# Exploring a minibinder for a DSBA-like thioredoxin domain

The target is a DSBA-like thioredoxin domain-containing protein from Methanobrevibacter.

Target sequence: MNIIYMIDFNCPYSYIGLKRLKKAIETLNINVEWEMKAFELEPLAGKRHVKSTAERYSEKNEVSINEALEKIREIEEIALEDGLKINYKDMLLTSSNNALRLSKFCQNMHPEVTLKLVEEIFYANLVKNENIADTKVLSKIAVSCGLEESEANKILENNYYNIEVYLDAEEAVSYGITATPCFILNHKGERLIIPGVFSTGEFESALKDMKSGEIEKKTFVNPH

Starting binder: MEERDFILIAKVRTSSGKDYYVAASGNSYYVINAETGKFKPLDINRLFEGLSLRELAERFDREE

Predicted complex (target, then binder):
């Protein structure tokens, strides 16, 4: 089975969703070929943190700062239920572009370590609250995952894989997907697009249906 | 009347004991009352904001 995970490192639900989907796969003991696709939620974010996560959430969602803080706390509580001790309130909201480009490189040249790299970048951003726009931060993570420092630095100090990041976002738009996460299950010519975050049990049900070839198709008539 | 073909993605049961589907038709998403077949567009932004399928189904159940 091939699974595309479309993510952004600034998205806490991308991290939660990936965790839940991995748990569902482990429970069902299925072989998966993972494929990362990039979707940059904050393309205007810079290399320096200038606003709190609550301020950005408040502006983006047109809610009060107190409502934003409450939502952030709710997200942190949900993540904790999945064993993720995220500090989303204190996330340094910076550009994820360098991290996404590095991940596309890793997937192309070192596919077996890509999922580990992706998870370490999520951890650095959402748990340790490191600046993931910082090329030194990303280089250290890459080396810890087994990448050569010179290769990582070459990607980070240039614009390599920037087109691939852009094309991934354009592909998502073609499916009607405008945010993260999104998961695309491919098996034996069948494709199922899962927008957003499901529970672990809901992911398990979708995976079972894909594996068995029992994707249910029905016609309904809406009387109104 | 509106007739539409769906790929069923998930089935959830509400606290009232009713079953709902979350389904796709082309690039659009819907919630469907499994018993009556009545369907409404799903605002997938709710899923991106972390609202569970159960919470979405509960909302539609109350609105019916």
């Amino acid at each position: 089975m091939n699974i595309i995970y479309m993510i952004d490192f600034n998205c806490p639900y991308s991290y939660i969703g990936l965790k839940r989907l991995k748990k569902a796969i482990e429970t069902l003991n299925i072989n998966v070929e993972w494929e990362m696709k990039a979707f940059e939620l904050e393309p205007l974010a810079g290399k320096r943190h200038v606003k709190s996560t609550a301020e950005r959430y408040s502006e983006k969602n047109e809610v009060s700062i107190n409502e934003a803080l409450e939502k952030i706390r709710e997200i942190e509580e949900i993540a904790l239920e999945d064993g993720l001790k995220i500090n989303y309130k204190d996330m340094l909201l910076t550009s994820s572009n360098n991290a996404l480009r590095l991940s596309k490189f890793c997937q192309n040249m070192h596919p077996e370590v890509t999922l580990k790299l992706v998870e370490e970048i999520f951890y650095a951003n959402l748990v340790k609250n490191e600046n993931i726009a910082d090329t030194k931060v990303l280089s250290k993570i890459a080396v810890s995952c087994g990448l050569e420092e010179s290769e990582a630095n070459k990607i980070l100090e240039n614009n390599y894989y920037n087109i691939e990041v852009y094309l991934d976002a354009e592909e998502a738009v073609s499916y009607g997907i405008t945010a993260t996460p999104c998961f695309i299950l491919n098996h034996k010519g069948e494709r199922l697009i899962i927008p957003g975050v499901f529970s672990t049990g809901e992911f398990e049900s979708a995976l079972k249906d894909m594996k068995s070839g029992e994707i249910e198709k029905k016609t309904f008539v809406n009387p109104h | 009347m509106e007739e539409r073909d769906f790929i069923l993605i998930a089935k959830v049961r509400t606290s009232s004991g009713k079953d709902y589907y979350v389904a796709a038709s082309g690039n659009s998403y819907y919630v469907i009352n499994a018993e009556t077949g009545k369907f409404k567009p799903l605002d997938i932004n709710r899923l991106f904001e972390g609202l569970s399928l159960r919470e979405l189904a509960e909302r539609f159940d109350r609105e019916e």

All structures and outcomes here are computed predictions, not laboratory measurements.

## 1. Arg4Lys+Leu47Phe

Binder Arg4 shares a backbone hydrogen bond with target Phe220, and binder Leu47 rests against target Pro195. How do these mutations affect recognition?

Result: Predicted recognition suffers greatly, so the starting design remains the parent, the best so far on which each mutant is built. No reliable pose emerges to show why.

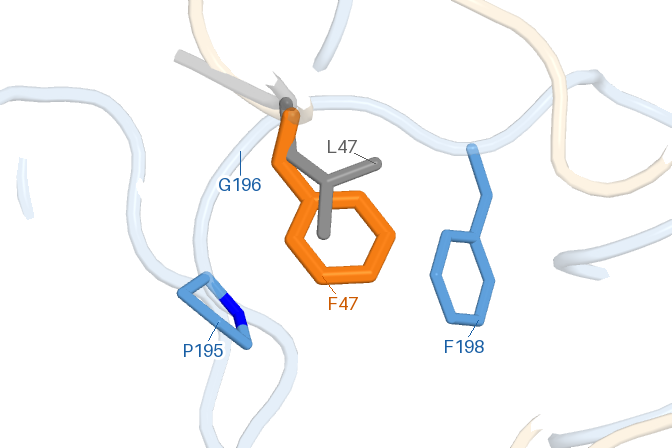
Leu47Phe near target Pro195 and Phe198, with the old side chain gray, the new one orange and target residues blue. Throughout, dashed lines are the polar contacts of just the one model drawn; the discussion ignores those that don't recur across predictions.

## 2. Ile7Tyr+Gly50Lys

Ile7, in the binder's first strand, lies against target Lys217; Gly50, in a binder loop, grazes target Tyr13. Does this pair reduce binding?

Result: Yes, predicted binding drops sharply, and the pose is uncertain. Tyrosine may crowd the strand, or the loop may need glycine's flexibility.

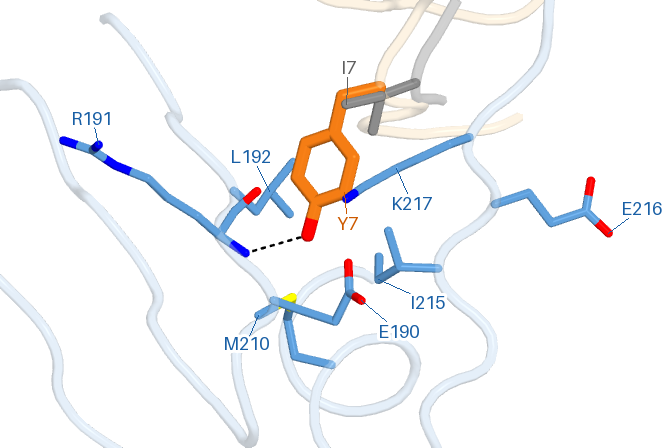
Ile7Tyr beside target Leu192, Ile215 and Lys217.

## 3. Arg46Lys+Leu47Phe

In the binder's first helix, Arg46 has no lasting target contact, while Leu47 meets target Pro195. Would you call this mutant stronger or weaker?

Result: Much weaker in the prediction, with no dependable pose. Leu47Phe now appears in two losses, suggesting that a rigid ring fits poorly here, though neither mutant isolates it.

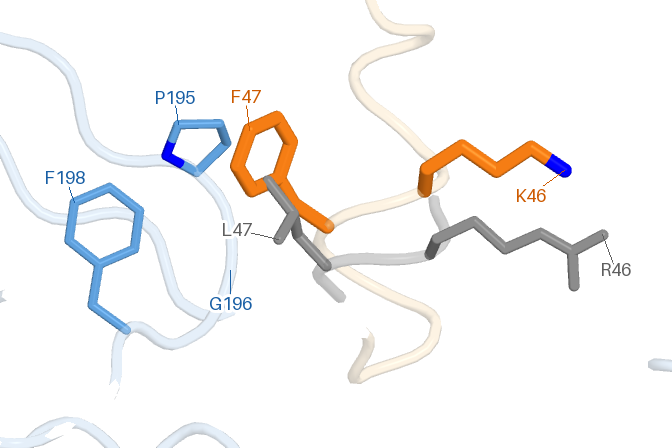
Arg46Lys+Leu47Phe with target Pro195, Gly196 and Phe198.

## 4. Phe6Arg+Phe39Tyr

Binder Phe6 and Phe39 both touch target Phe220, and their backbones bond to target Lys218 and Asn222, respectively. Should this mutant bind worse than the parent?

Result: Yes, it is expected to bind far worse, and its placement is unclear. Added charge or a hydroxyl may disturb the nonpolar cluster around target Phe220.

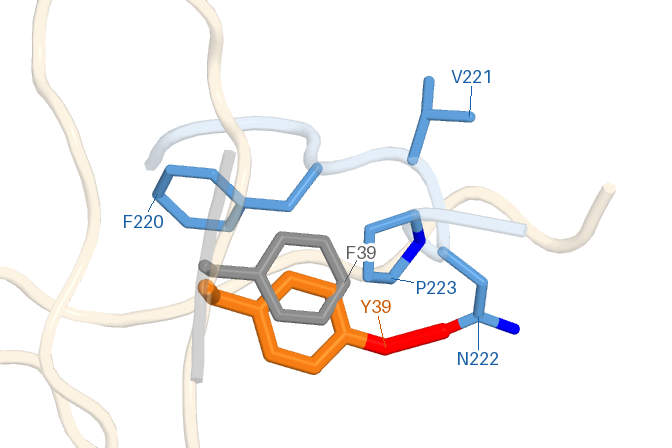
Phe39Tyr beside target Phe220, Val221 and Asn222.

## 5. Ile7Ser+Gly37Tyr

Binder Ile7 contacts target Lys217, and Gly37, in the binder's fourth strand, brushes target Phe220 and Val221. Which word fits this mutant, stronger or weaker?

Result: Weaker, by a wide predicted margin, without a trustworthy pose. Serine may sacrifice packing, or tyrosine may not fit where glycine sits.

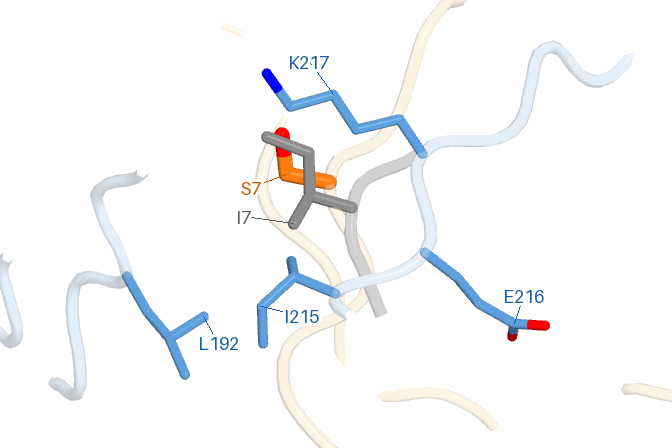
Ile7Ser near target Leu192, Glu216 and Lys217.

## 6. Arg4Lys+Leu42Ile

Binder Arg4 pairs backbone to backbone with target Phe220; Leu42, in a binder loop, has no consistent target contact. What happens to recognition?

Result: Predicted recognition improves greatly, and this mutant becomes the parent. Lys4 keeps the bond and Ile42 gains no steady contact, so these contacts do not explain the gain, and neither mutation alone can claim it.

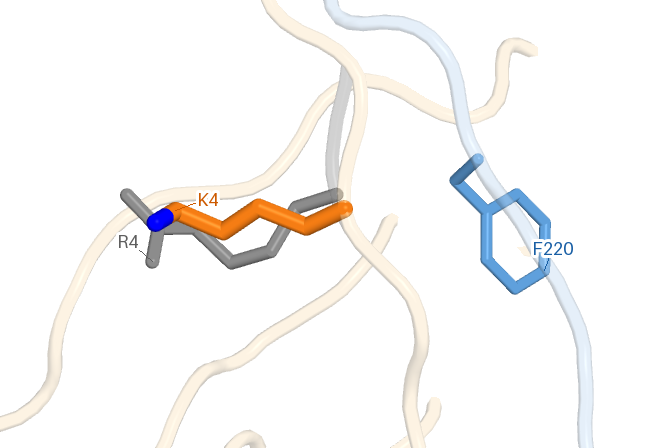
Arg4Lys beside target Phe220.

## 7. Lys4Met+Phe6Val

Binder Lys4 and Phe6 pair with the backbone of target Phe220 and Lys218, and the Phe6 ring leans on Phe220. Does replacing both reduce binding?

Result: Yes, modelled binding falls. Both bonds survive and Val6 touches both target residues, but elsewhere binder Phe39 loses its backbone bond to target Asn222, while binder Tyr21 gains a hydrogen bond to target Lys218. Valine may be too small to replace the ring.

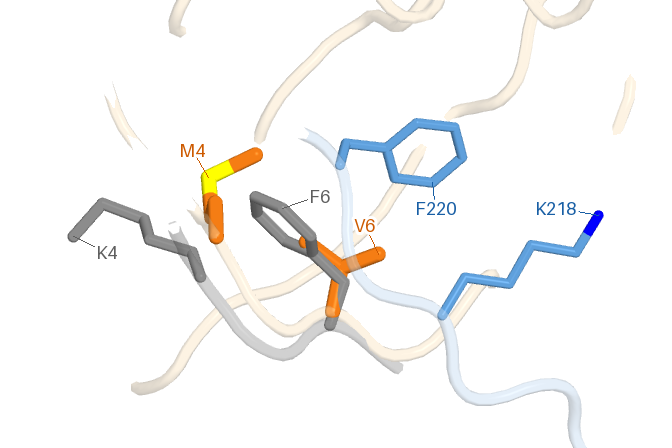
Lys4Met+Phe6Val with target Lys218 and Phe220.

## 8. Lys4Val+Thr36Ile

Binder Lys4 bonds to the backbone of target Phe220, and Thr36, in a binder loop, just reaches target Pro223. Would these mutations make a stronger or weaker binder?

Result: A far weaker one, as computed. Contacts at both positions are unchanged, leaving the loss unexplained.

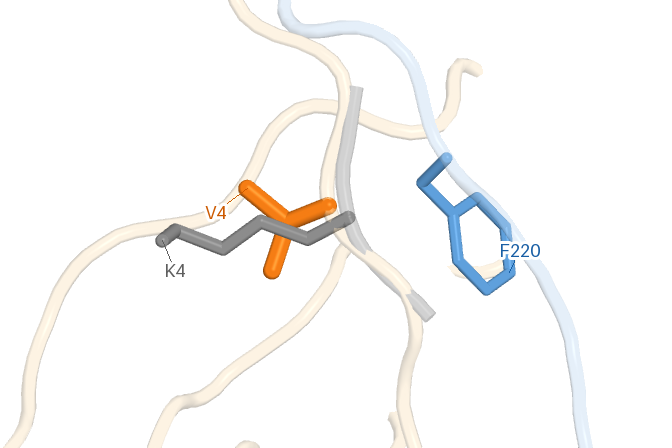
Lys4Val beside target Phe220.

## 9. Phe6Trp+Ile9Val

On the binder's first strand, Phe6 engages target Lys218 and Phe220, and Ile9 meets target Phe198. Should this mutant fall behind the parent?

Result: Yes, it is predicted to bind much worse, with no settled pose. Tryptophan may be too bulky, or valine too short to reach Phe198.

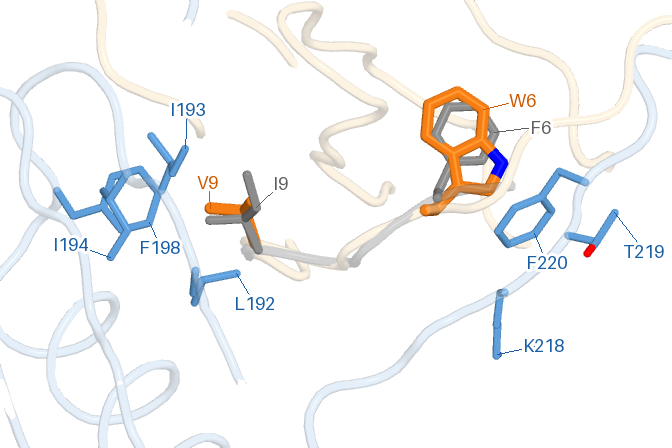
Phe6Trp+Ile9Val laid onto the parent's pose, with target Phe198, Lys218 and Phe220.

## 10. Asp5Thr+Glu49Ala

Binder Asp5 hydrogen-bonds to target Thr219, and the backbone of binder Glu49 to target Lys71. Is the word for this mutant stronger or weaker?

Result: Weaker, the prediction says. Thr5 keeps its bond and binder Ile7 settles against target Lys217, but Ala49 only skims target Tyr13 and Lys71. The lost bond or the removal of two negative charges may contribute.

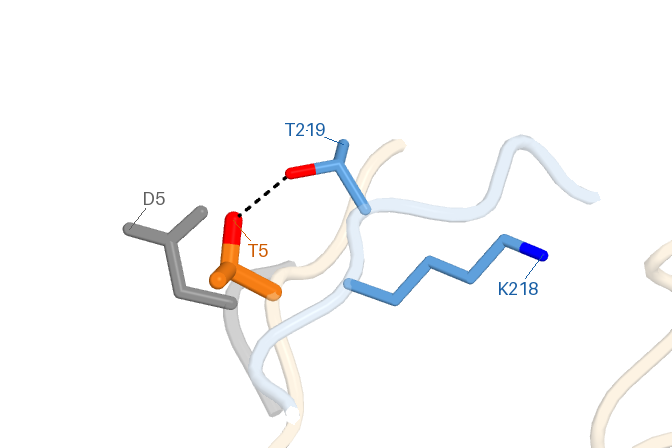
Asp5Thr beside target Lys218 and Thr219.

## 11. Ile9Phe+Gly37Leu

Binder Ile9 sits against target Phe198, while binder Gly37 lightly touches target Phe220, Val221 and Asn222. How does enlarging both affect recognition?

Result: Modelled recognition suffers badly, and no clear pose is found. Either side chain could overfill its space.

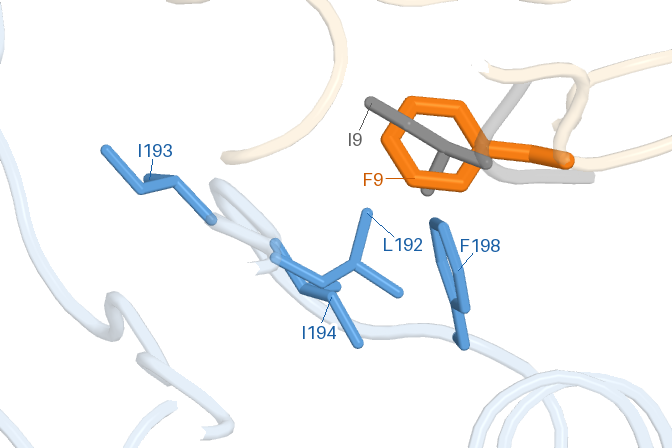
Ile9Phe near target Leu192 and Phe198.

## 12. Asp5Glu+Phe48Pro

Binder Asp5 bonds to target Thr219. Phe48, in the binder's first helix, nestles among target Ile177, Ala179, Thr180, Pro195 and Gly196. Do these mutations reduce binding?

Result: Yes, predicted binding falls steeply, and the pose is unreliable. Proline removes the aromatic ring and may distort the helix, though the longer Glu5 could also matter.

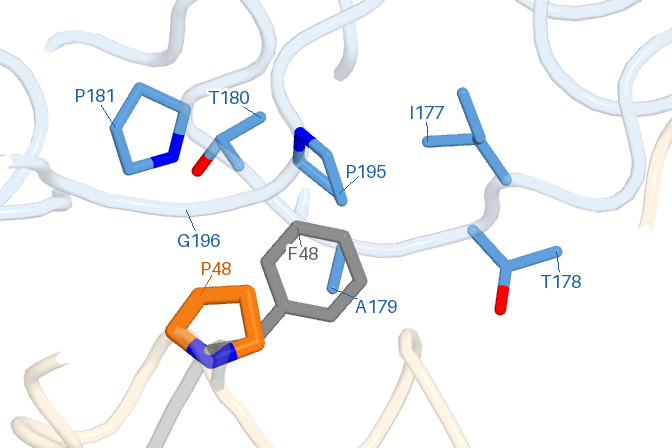
Phe48Pro with target Ile177, Ala179 and Pro195.

## 13. Ala10Lys+Phe39Leu

Binder Ala10 touches target Phe198; binder Phe39 lies against target Phe220 and Asn222, bonding to the latter through its backbone. Would you expect a stronger or weaker binder?

Result: Far weaker by prediction, with no convincing placement. Lysine may put charge and bulk against a nonpolar surface, and leucine may cover Phe220 less well.

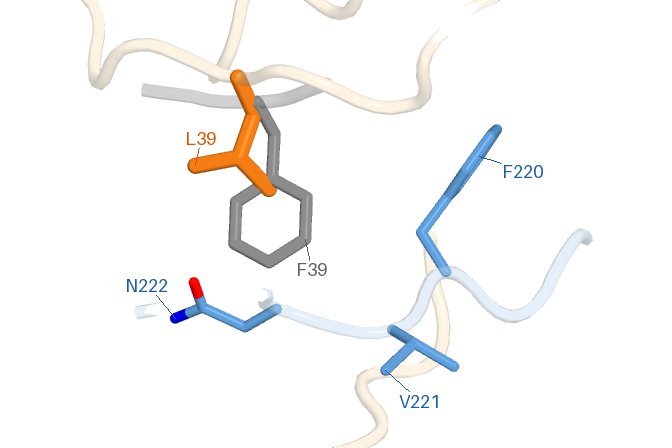
Phe39Leu beside target Phe220, Val221 and Asn222.

## 14. Tyr21Phe+Tyr29Trp

From the binder's second and third strands, Tyr21 reaches target Phe220 and Tyr29 reaches target Pro195. Should this mutant bind worse than the parent?

Result: Yes, far worse as modelled, and its pose is in doubt. Both positions stay aromatic, so ring size or a tyrosine hydroxyl may matter.

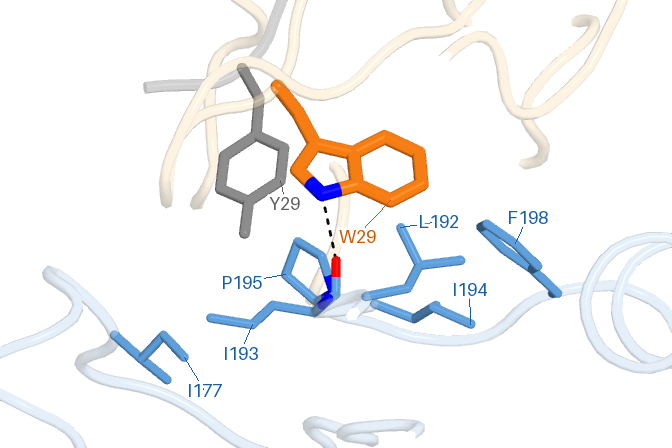
Tyr29Trp near target Ile177, Pro195 and Phe198.

## 15. Phe48Ala+Leu53Pro

Binder Phe48 fills the site around target Ile177 and Pro195; Leu53, in the binder's second helix, contacts target Phe198 and Glu202. Which would you pick, stronger or weaker?

Result: Predicted binding is much weaker. Ala48 retains only target Ala179 and Thr180, while Pro53 keeps both partners. Binder Tyr21 and Asn45 gain hydrogen bonds to target Lys218 and Thr178, respectively, but lost ring packing or helix strain from proline probably outweighs them.

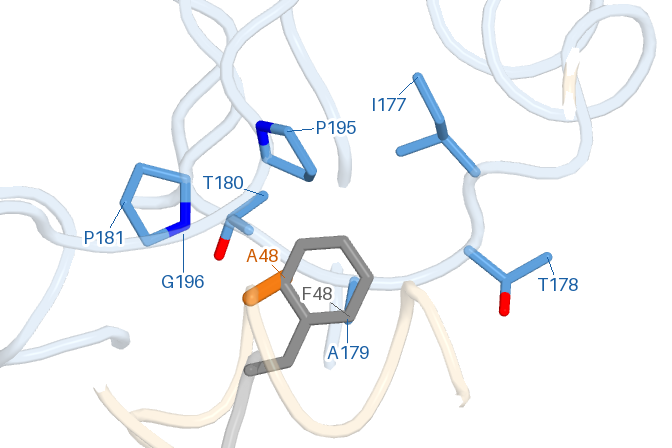
Phe48Ala with target Ile177, Ala179, Thr180 and Pro195.

## 16. Ile7Val+Glu49Lys

In this parent, binder Ile7 only brushes target Leu192 and Ile215 through Lys217, and binder Glu49 bonds through its backbone to target Lys71. What is the effect on recognition?

Result: Predicted recognition looks essentially the same, and the parent stays. Val7 rests on target Lys217, and Lys49 bonds to target Asn61 instead. Valine preserves a branched, nonpolar shape, and one hydrogen bond may stand in for the other.

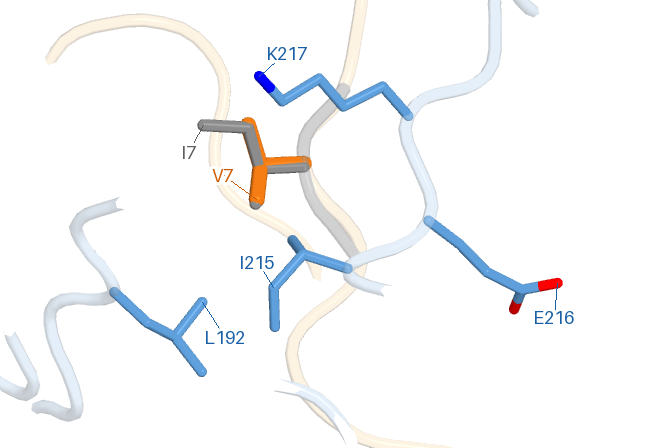
Ile7Val beside target Leu192, Ile215 and Lys217.

## 17. Ile9Leu+Asp61Glu

Binder Ile9 contacts target Phe198, while Asp61, in the binder's second helix, has no stable target contact. Does this pair reduce binding?

Result: No, predicted binding increases, and this mutant becomes the parent. Leu9 reaches target Leu192 as well as Phe198, while Glu61 still lacks a steady target partner. Leucine branches farther from the backbone and may fit this nonpolar patch better, though its effect is not isolated.

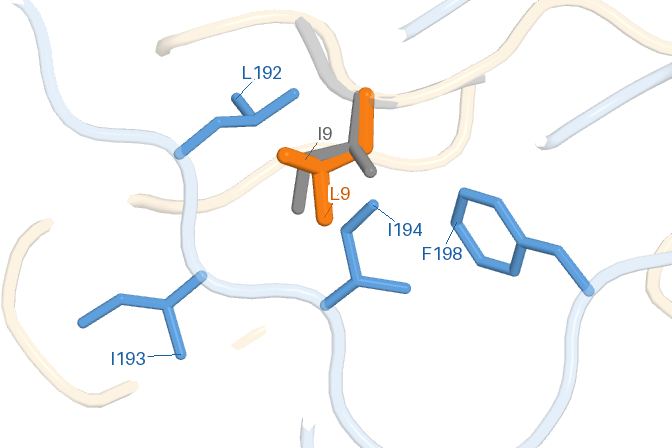
Ile9Leu near target Leu192 and Phe198.

## 18. Lys4Tyr+Glu49Phe

Binder Lys4 pairs with the backbone of target Phe220, and binder Glu49 now only grazes target Tyr13 and Lys71. Would two aromatic replacements make binding stronger or weaker?

Result: Much weaker, as computed. Tyr4 keeps the bond and adds contact with target Asn222, while Phe49 remains marginal. Binder Tyr21 gains a bond to target Lys218, but binder Glu3 and Phe39 lose their packing against target Val221, and Phe39 its bond to Asn222. Tyr4 may be unsettling its neighbours.

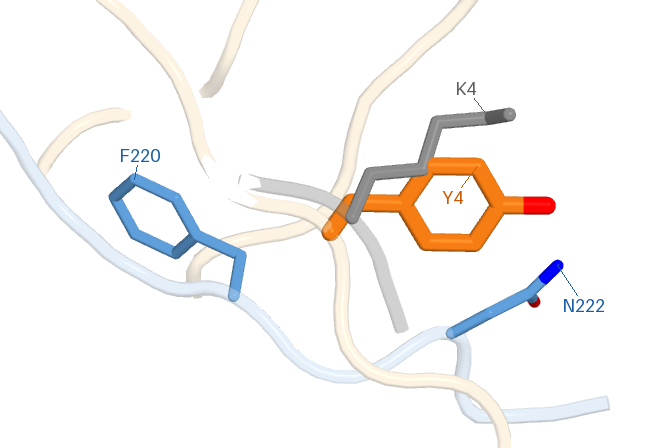
Lys4Tyr beside target Phe220 and Asn222.

## What does this target want from a binder?

The best design is mutant 17, which carries Arg4Lys+Ile9Leu+Leu42Ile+Asp61Glu. It is predicted to bind far better than the start, with a confidently modelled interface.

Final sequence: MEEKDFILLAKVRTSSGKDYYVAASGNSYYVINAETGKFKPIDINRLFEGLSLRELAERFEREE

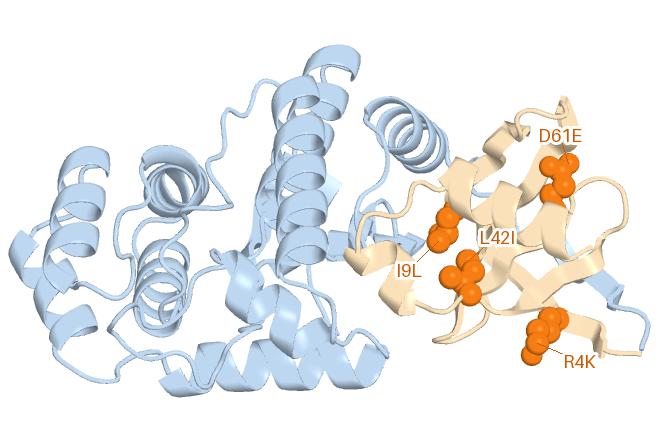
The final complex, with the target pale blue, the binder pale orange and side chains that differ from the start as orange spheres.

The predictions favor a binder strand paired with the target's C-terminal stretch: the backbones of binder residues 2, 4, 6 and 8 bond to target Asn222, Phe220, Lys218 and Glu216. Side chains still appear to matter along this strand, since mutants with methionine, valine or tyrosine at position 4 keep that bond yet trail their lysine-bearing parents.

They also favor closely fitted aromatic and nonpolar side chains on three patches. Binder Phe6, Tyr21, Ile32 and Phe39 surround target Phe220. Binder Leu9, Ala10 and Leu53 cover target Phe198. Binder Tyr29, Ile44, Leu47 and Phe48 gather on target Pro195, with the Phe48 ring extending to the loop around target Ile177.

Because mutations come in pairs, lessons about single positions are tentative. Still, the predictions favor conservative changes and argue against adding charge to these patches, resizing their rings, placing phenylalanine at binder position 9 or 47, adding bulk at binder Gly37, or putting proline in the helices.